# Reshaping a minibinder against a peptidase inhibitor family I36 protein

The starting design is a 64-residue, three-helix minibinder that sits against a loop-rich surface of its target, a peptidase inhibitor family I36 protein from Actinomyces. All structures and binding changes here are computed, with nothing measured in the lab.

Target: MTRRSWGRVAVLAALPLTLMGMTGTAHAAQGDCGSGYTCMWEQNYDQEGGGISFQRYIPDLSLWDLTNGHGANDTISSVKNRGSYEGTCLFPDAYAGGYGIHLARGYSFSNLAVSTNLNDAISSAYVDGFASC

Starting design: NKALDRQREKLQEIIDEFLETGDEEKARQLLEDKYGRQYGNMKPAAKKIYLEYLAKFEKAVAQQ

Predicted starting complex, target first:
Amino acid sequence: MTRRSWGRVAVLAALPLTLMGMTGTAHAAQGDCGSGYTCMWEQNYDQEGGGISFQRYIPDLSLWDLTNGHGANDTISSVKNRGSYEGTCLFPDAYAGGYGIHLARGYSFSNLAVSTNLNDAISSAYVDGFASC
Amino acid sequence: NKALDRQREKLQEIIDEFLETGDEEKARQLLEDKYGRQYGNMKPAAKKIYLEYLAKFEKAVAQQ
């Protein structure tokens, strides 16, 4: 007998259209990060650009595009943690590979190039409890 | 393409774990957390692979 959750494709279809992570804005400053999300953008602070957000993890950014259609891997220049977990680990390699850096809940890297060595190098990101750094 | 090959490998791992343990709910959560939650912004080739493996998973579930 098939399980109800996958048999409800309509719920999954609605997620691509209505999930807050899907609605990350390409037209607004990095202040538009939904509560419960870690948000990442291709541009520094108050600059327009593509973004991507997640609640738990993004295991390989090379599989995704930003909201503006640009590739997500090795493009992220700013990050904001509005998540529900203590922190988010940002990694230089896919699937939590390499030495990551930690961004505490409520904090941001407004310009990764001035505060980290991971500007344009992030390939995966995981909130606390799903990976450690 | 290494990233797509690795995507296939990771998706197959989820299916293989389901076939070994019978834990359908865990497998659905892993599929959603790793890929499905962010499906809309996946690259076209990655979407195709995800849908192929989702269909493979549903077939495996139906045959339990």

The binder loop between helices 2 and 3, including Q38, N41, M42 and K43, runs along target L63, W64 and D65, making backbone hydrogen bonds. Helix 1 leans on target L63 and Y95, while helix 2 reaches target R56 and Y57.

## E58I

Q: What does E58I do to complex formation?

A: Complex formation is predicted to be disfavoured, so the starting design remains the current lead. The binder shifts, but neither side chain at this helix 3 position steadily touches the target, leaving the loss unexplained.

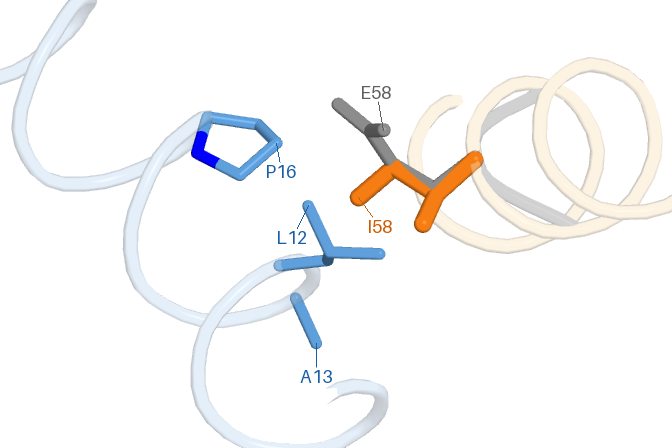
E58I with target L12, A13 and P16; close-ups show the old side chain in gray, the new in orange and target residues in blue. The close-ups each come from a single predicted structure, whose polar contacts are dashed; some don't hold up in repeat predictions, and the text doesn't count them.

## N41L

Q: Is N41L likely to hurt the interaction?

A: No, it is predicted to help, and this variant becomes the current lead. Leucine keeps the loop's backbone hydrogen bond with target D65 and adds packing against target I52 and T67. Covering that nonpolar surface probably outweighs the hydrogen bond from binder Y35 to target Y95, lost as the pose shifts.

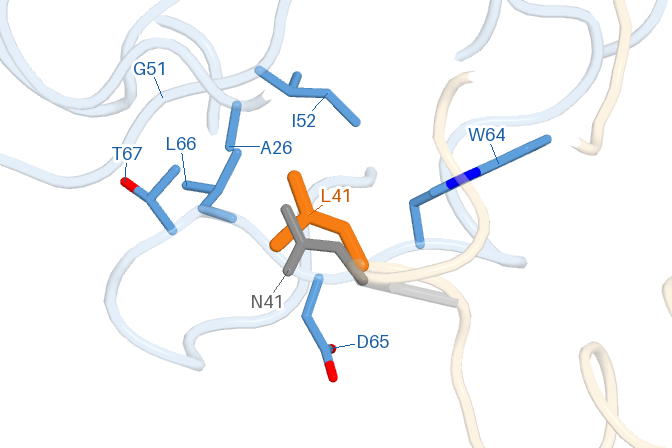
N41L with target I52, D65 and T67.

## L4R and K10R

Q: Do L4R and K10R affect binding?

A: They seem to: predicted binding weakens sharply, and both are dropped. In helix 1, position 4 loses a glancing contact with target L63, while R10 rests on target Y95 as lysine did. The binder moves and its Y35 regains the bond to target Y95, so the contacts hardly explain the loss.

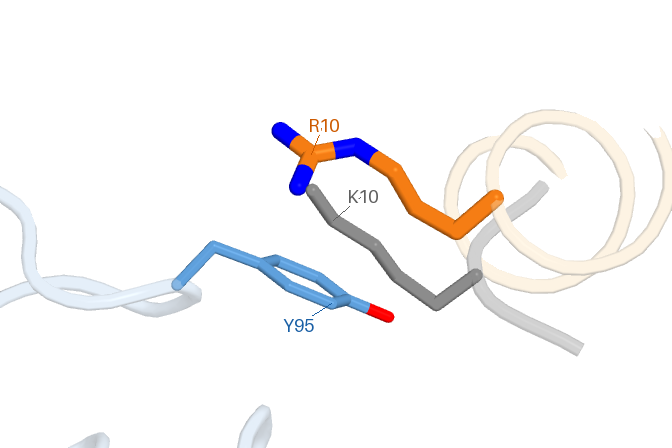
K10R with target Y95.

## R6M and Q38H

Q: Could R6M and Q38H cost the binder some grip?

A: Yes, the modelled grip loosens, and the current lead stands. M6 still lies against target Y95. In the loop, H38 preserves glutamine's contacts with target S53 and W64 and adds target F54. The pose shifts, but neither change shows an obvious fault.

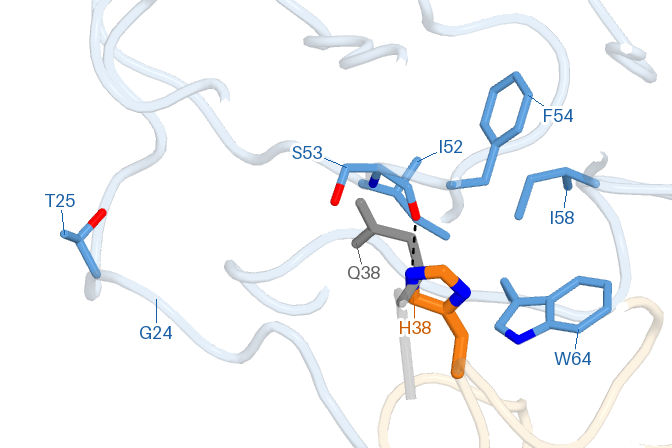
Q38H with target S53, F54 and W64.

## K43E

Q: Would you keep K43E or drop it?

A: Drop it; predicted binding suffers badly, and the binder can no longer be placed reliably. This loop lysine lies across target S62, L63 and W64 and forms a salt bridge with target D65. Glutamate probably turns that attraction into repulsion.

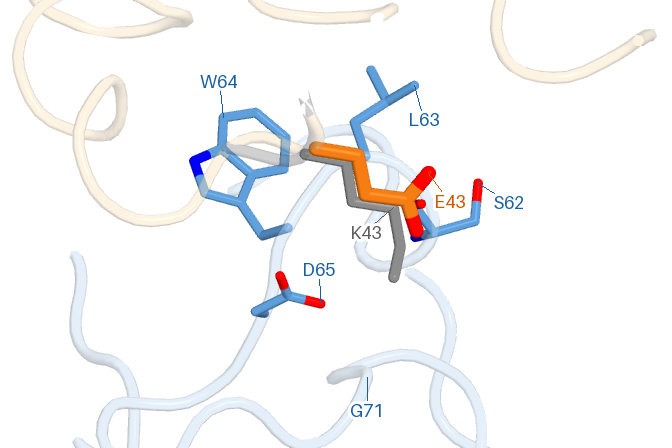
K43E overlaid on the earlier pose, with target S62, L63, W64 and D65.

## K10N and L30D

Q: How do K10N and L30D bear on complex formation?

A: It is predicted to be disfavoured, so neither is kept. N10 still meets target Y95, and position 30 in helix 2 still only grazes target Y57. The contacts offer no clear cause, though asparagine and aspartate both tend to destabilize helices.

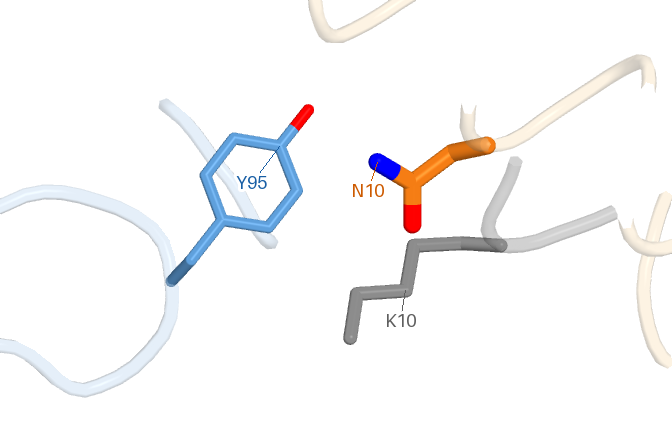
K10N with target Y95.

## Q7R and L51A

Q: Are Q7R and L51A likely to hurt the interaction?

A: Yes, the predicted harm is severe, with no dependable pose, and both are discarded. In the current lead, Q7 sits against target L63, while L51 in helix 3 has no lasting target contact. A charge may suit the target leucine poorly, or alanine may loosen the binder's fold.

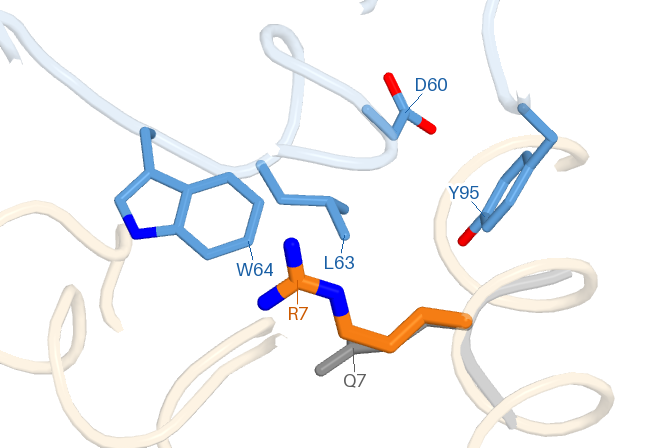
Q7R overlaid on the earlier pose, with target D60, L63 and Y95.

## E32Q and A46V

Q: Do E32Q and A46V alter binding?

A: Apparently: predicted binding falls steeply, no trustworthy pose emerges, and neither is kept. Binder E32 in helix 2 has no regular target partner, whereas A46 in helix 3 nestles against target L63. Branched valine might crowd that spot, but its effect is not isolated.

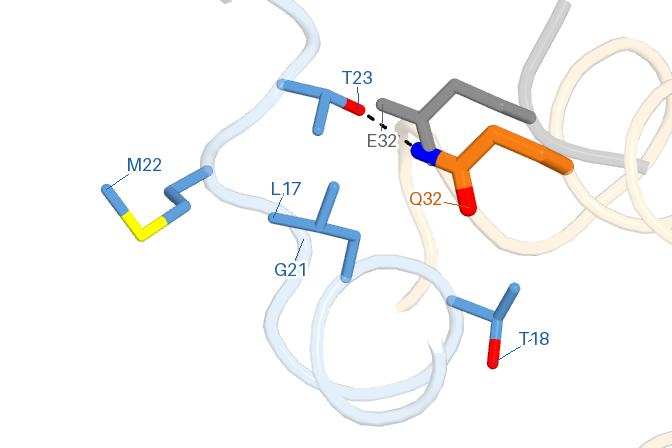
E32Q with target L17, T18 and M22.

## L51N

Q: Could L51N loosen the binder's grip?

A: No, the predicted grip stays about as before, and the current lead keeps leucine. Neither residue holds a contact with the target, which may explain the tolerance.

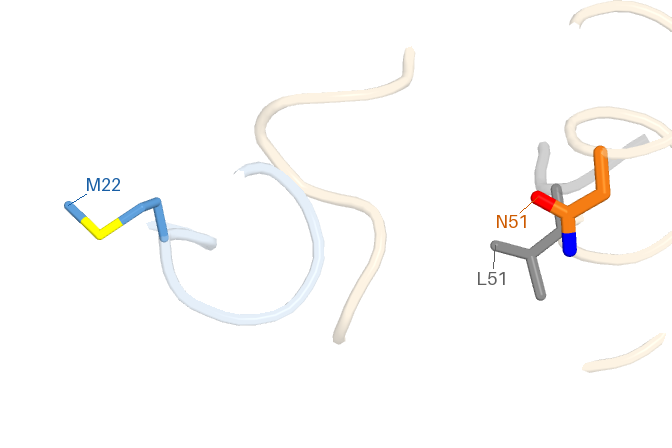
L51N with target M22.

## L41H

Q: Would you keep the L41H variant?

A: Drop it; computed binding suffers greatly. The backbone bond to target D65 survives, and binder Y35 again bonds to target Y95, but the packing against target I52 and T67 disappears. Polar histidine seems a poor substitute for leucine on this patch.

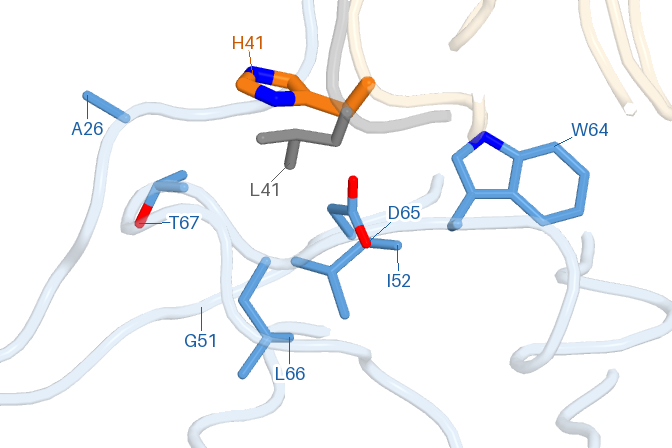
L41H with target I52, D65 and T67.

## L41F

Q: What is the forecast for complex formation with L41F?

A: It is predicted to be strongly disfavoured, so leucine stays. Phenylalanine retains the contacts with target D65 and T67 but trades target I52 for G24. Hydrophobicity alone appears insufficient, and a flat ring may fit less well than leucine's branched tip.

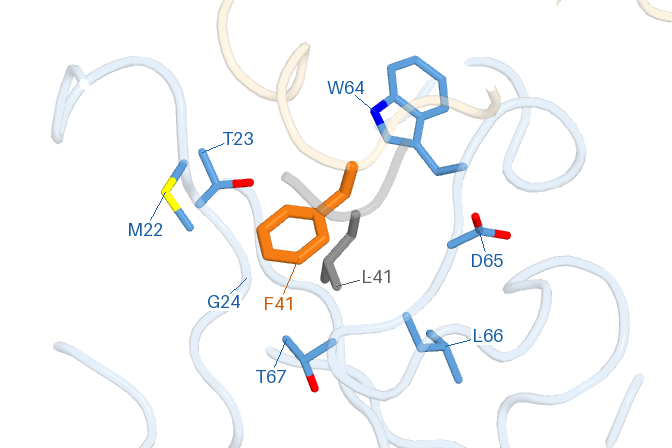
L41F with target G24, D65 and T67.

## L54I and A62F

Q: Could you say whether L54I and A62F hurt the interaction?

A: Yes, they are expected to, and both are left behind. These helix 3 positions lack stable target contacts before and after. The binder shifts, but no direct contact accounts for the result.

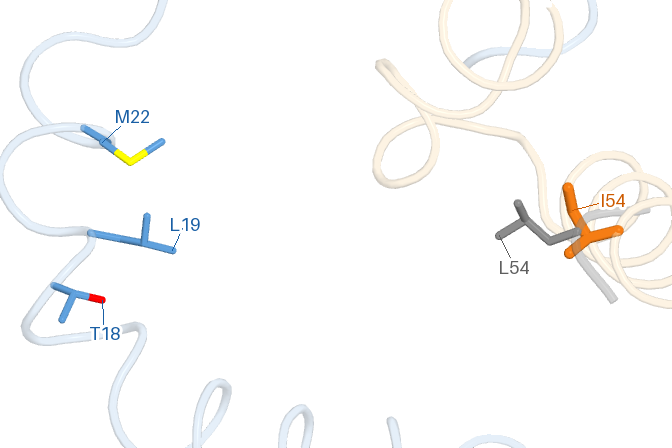
L54I with target T18, L19 and M22.

## K43Y and E58V

Q: Do K43Y and E58V make a difference to binding?

A: They seem to: modelled binding is far weaker, the pose is uncertain, and the current lead stands. Tyrosine cannot replace lysine's salt bridge to target D65. Binder position 58 may also contribute, since E58I is unfavourable alone.

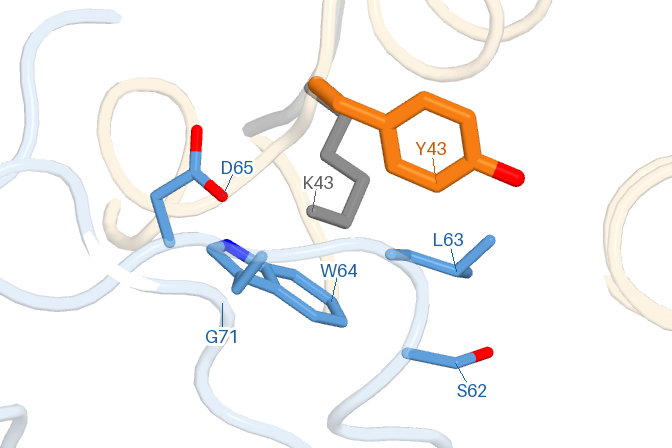
K43Y overlaid on the earlier pose, with target S62, L63, W64 and D65.

## A3Q and Q38R

Q: Could A3Q and Q38R cost some grip?

A: No, the computed grip is much the same, and neither is adopted. Position 3 in helix 1 still brushes target D60, S62 and L63. In a shifted pose, R38 exchanges hydrogen bonds to target S53 and W64 for one to the backbone of target Y57, and lies against target I52 and I58 as well as W64. Gains and losses may cancel.

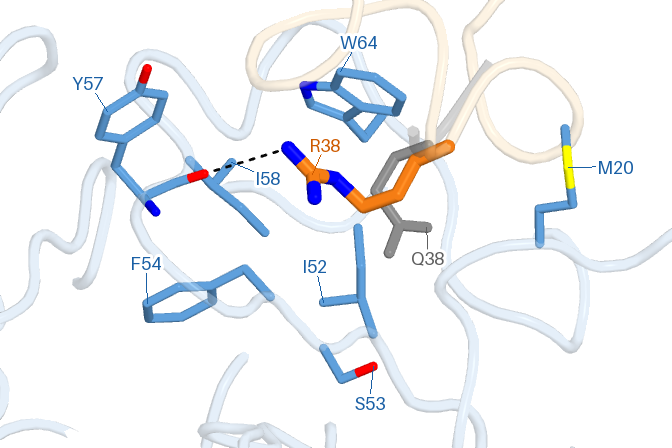
Q38R with target I52, Y57, I58 and W64.

## R37Y and Q64M

Q: Would you keep R37Y and Q64M or drop them?

A: Either way; predicted binding hardly moves, so the current lead is retained. As the pose shifts, position 37 at the end of helix 2 swaps a hydrogen bond and packing with target Q55 for packing with target F54. Binder Y35 recovers its bond to target Y95, and the binder's terminal residue 64 remains unengaged.

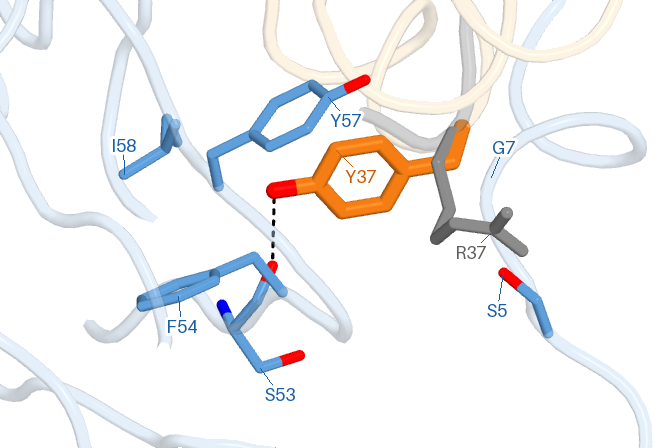
R37Y with target S53, F54 and Y57.

## E32L and Y39L

Q: What do E32L and Y39L do to complex formation?

A: It is predicted to be favoured, making this variant the current lead. Neither position 32 nor loop position 39 steadily contacts the target, before or after, so the benefit is probably indirect. The binder resettles, its L30 backbone gaining a hydrogen bond to target Y57 while its K34 leaves that residue.

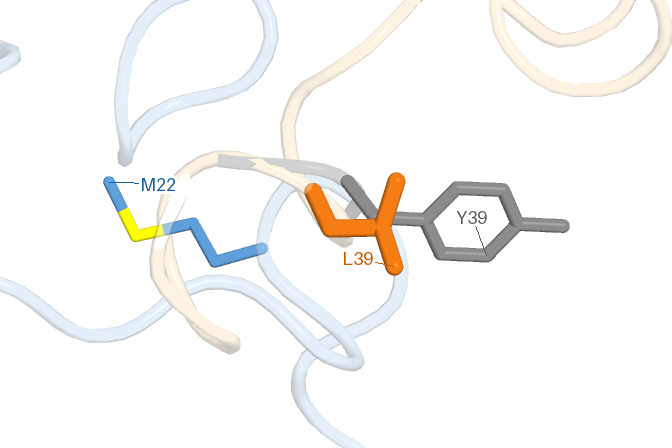
Y39L with target M22.

## Y35H and M42A

Q: Are Y35H and M42A likely to harm the interaction?

A: Yes, a large loss is predicted, and both are rejected. Position 35 in helix 2 has no persistent target contact in either design. In the loop, A42 still touches target W64 but presumably covers less of it than methionine. Binder Q38 also loses its backbone bond to target W64, while binder L30 gains packing with target Y57. Either change could be responsible.

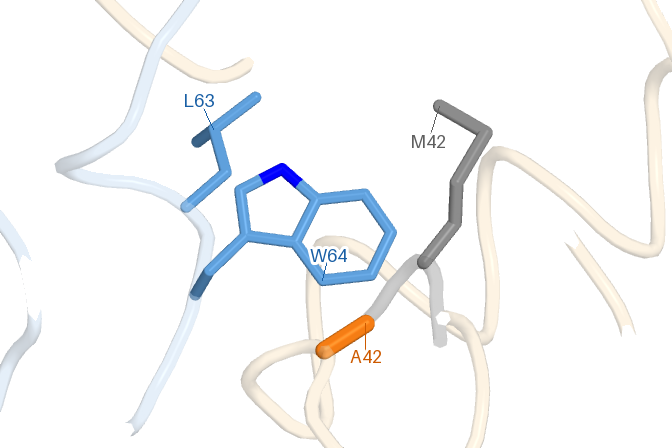
M42A with target L63 and W64.

## L30K and M42Y

Q: Do L30K and M42Y influence binding?

A: They appear to: predicted binding weakens greatly, so neither carries forward. K30 loses leucine's packing with target F130 and its backbone bond to target Y57. Y42 reaches target L63 as well as W64, but the pose moves. Binder K43 trades packing against target S62 for a hydrogen bond and loses its salt bridge to target D65. The bulky ring may displace the loop, though the two changes cannot be separated.

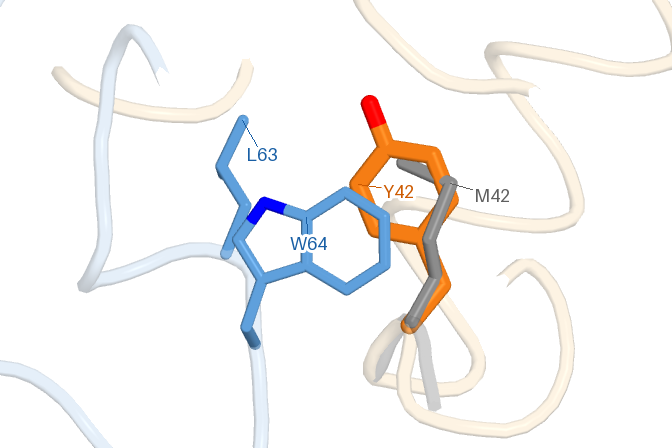
M42Y with target L63 and W64.

## Q7M and K34N

Q: Could Q7M and K34N cost the binder some grip?

A: No, the predicted grip tightens, and this becomes the current lead. M7 keeps glutamine's contact with target L63, now with a nonpolar side chain. In helix 2, N34 hydrogen-bonds to and rests against target Y57, where lysine had no lasting contact. Either could help.

With the accompanying shift, binder Y35 meets target L63 and bonds to target Y95. The gain comes despite binder R37 approaching the like-charged target R56, and despite lost contacts: the bond from binder L30 to target Y57, the packing of binder D33 against target R56, and the bond from binder Q38 to target S53.

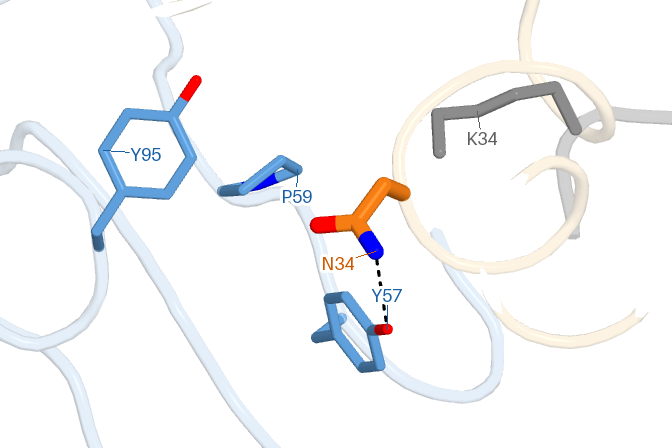
K34N with target Y57, P59 and Y95.

## What this target wants

The best design overall carries Q7M, E32L, K34N, Y39L and N41L. It is predicted to bind far better than the start, with a confidently modelled interface.

Final design: NKALDRMREKLQEIIDEFLETGDEEKARQLLLDNYGRQLGLMKPAAKKIYLEYLAKFEKAVAQQ

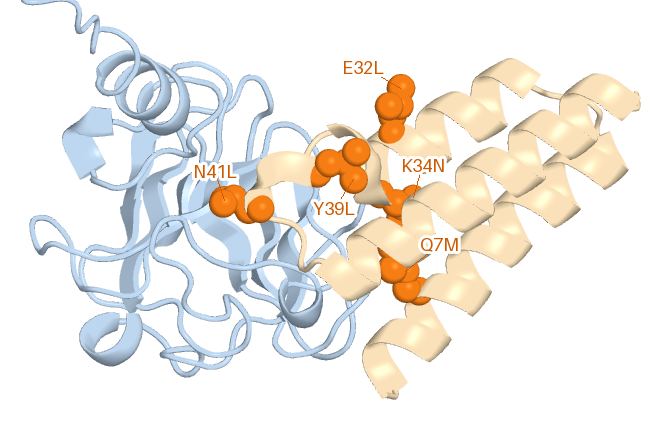
The final complex, with the target pale blue, the binder pale orange and side chains that differ from the start as orange spheres.

The predictions favour a binder loop whose backbone hydrogen-bonds along target L63, W64 and D65. The clearest side-chain preferences are leucine at binder position 41, against target I52, L66 and T67, and lysine at 43, paired with target D65. Flexible methionine at 42 appears to suit target W64, though that evidence comes from paired changes.

Around the loop, binder M7, Y35 and the small A46 give target L63 nonpolar company. The long side chains of binder R6 and K10 rest on target Y95. Binder D33 supplies a negative charge for target R56, and binder N34 a short polar partner for target Y57. These roles are modelled but not individually tested.

The predictions argue against histidine or phenylalanine at binder position 41, reversing the charge at 43 and, less certainly, shrinking or enlarging 42, adding bulk at 46 or putting arginine at 7. Avoid treating positions without target contacts as free to vary, since changes there can move predicted binding in either direction.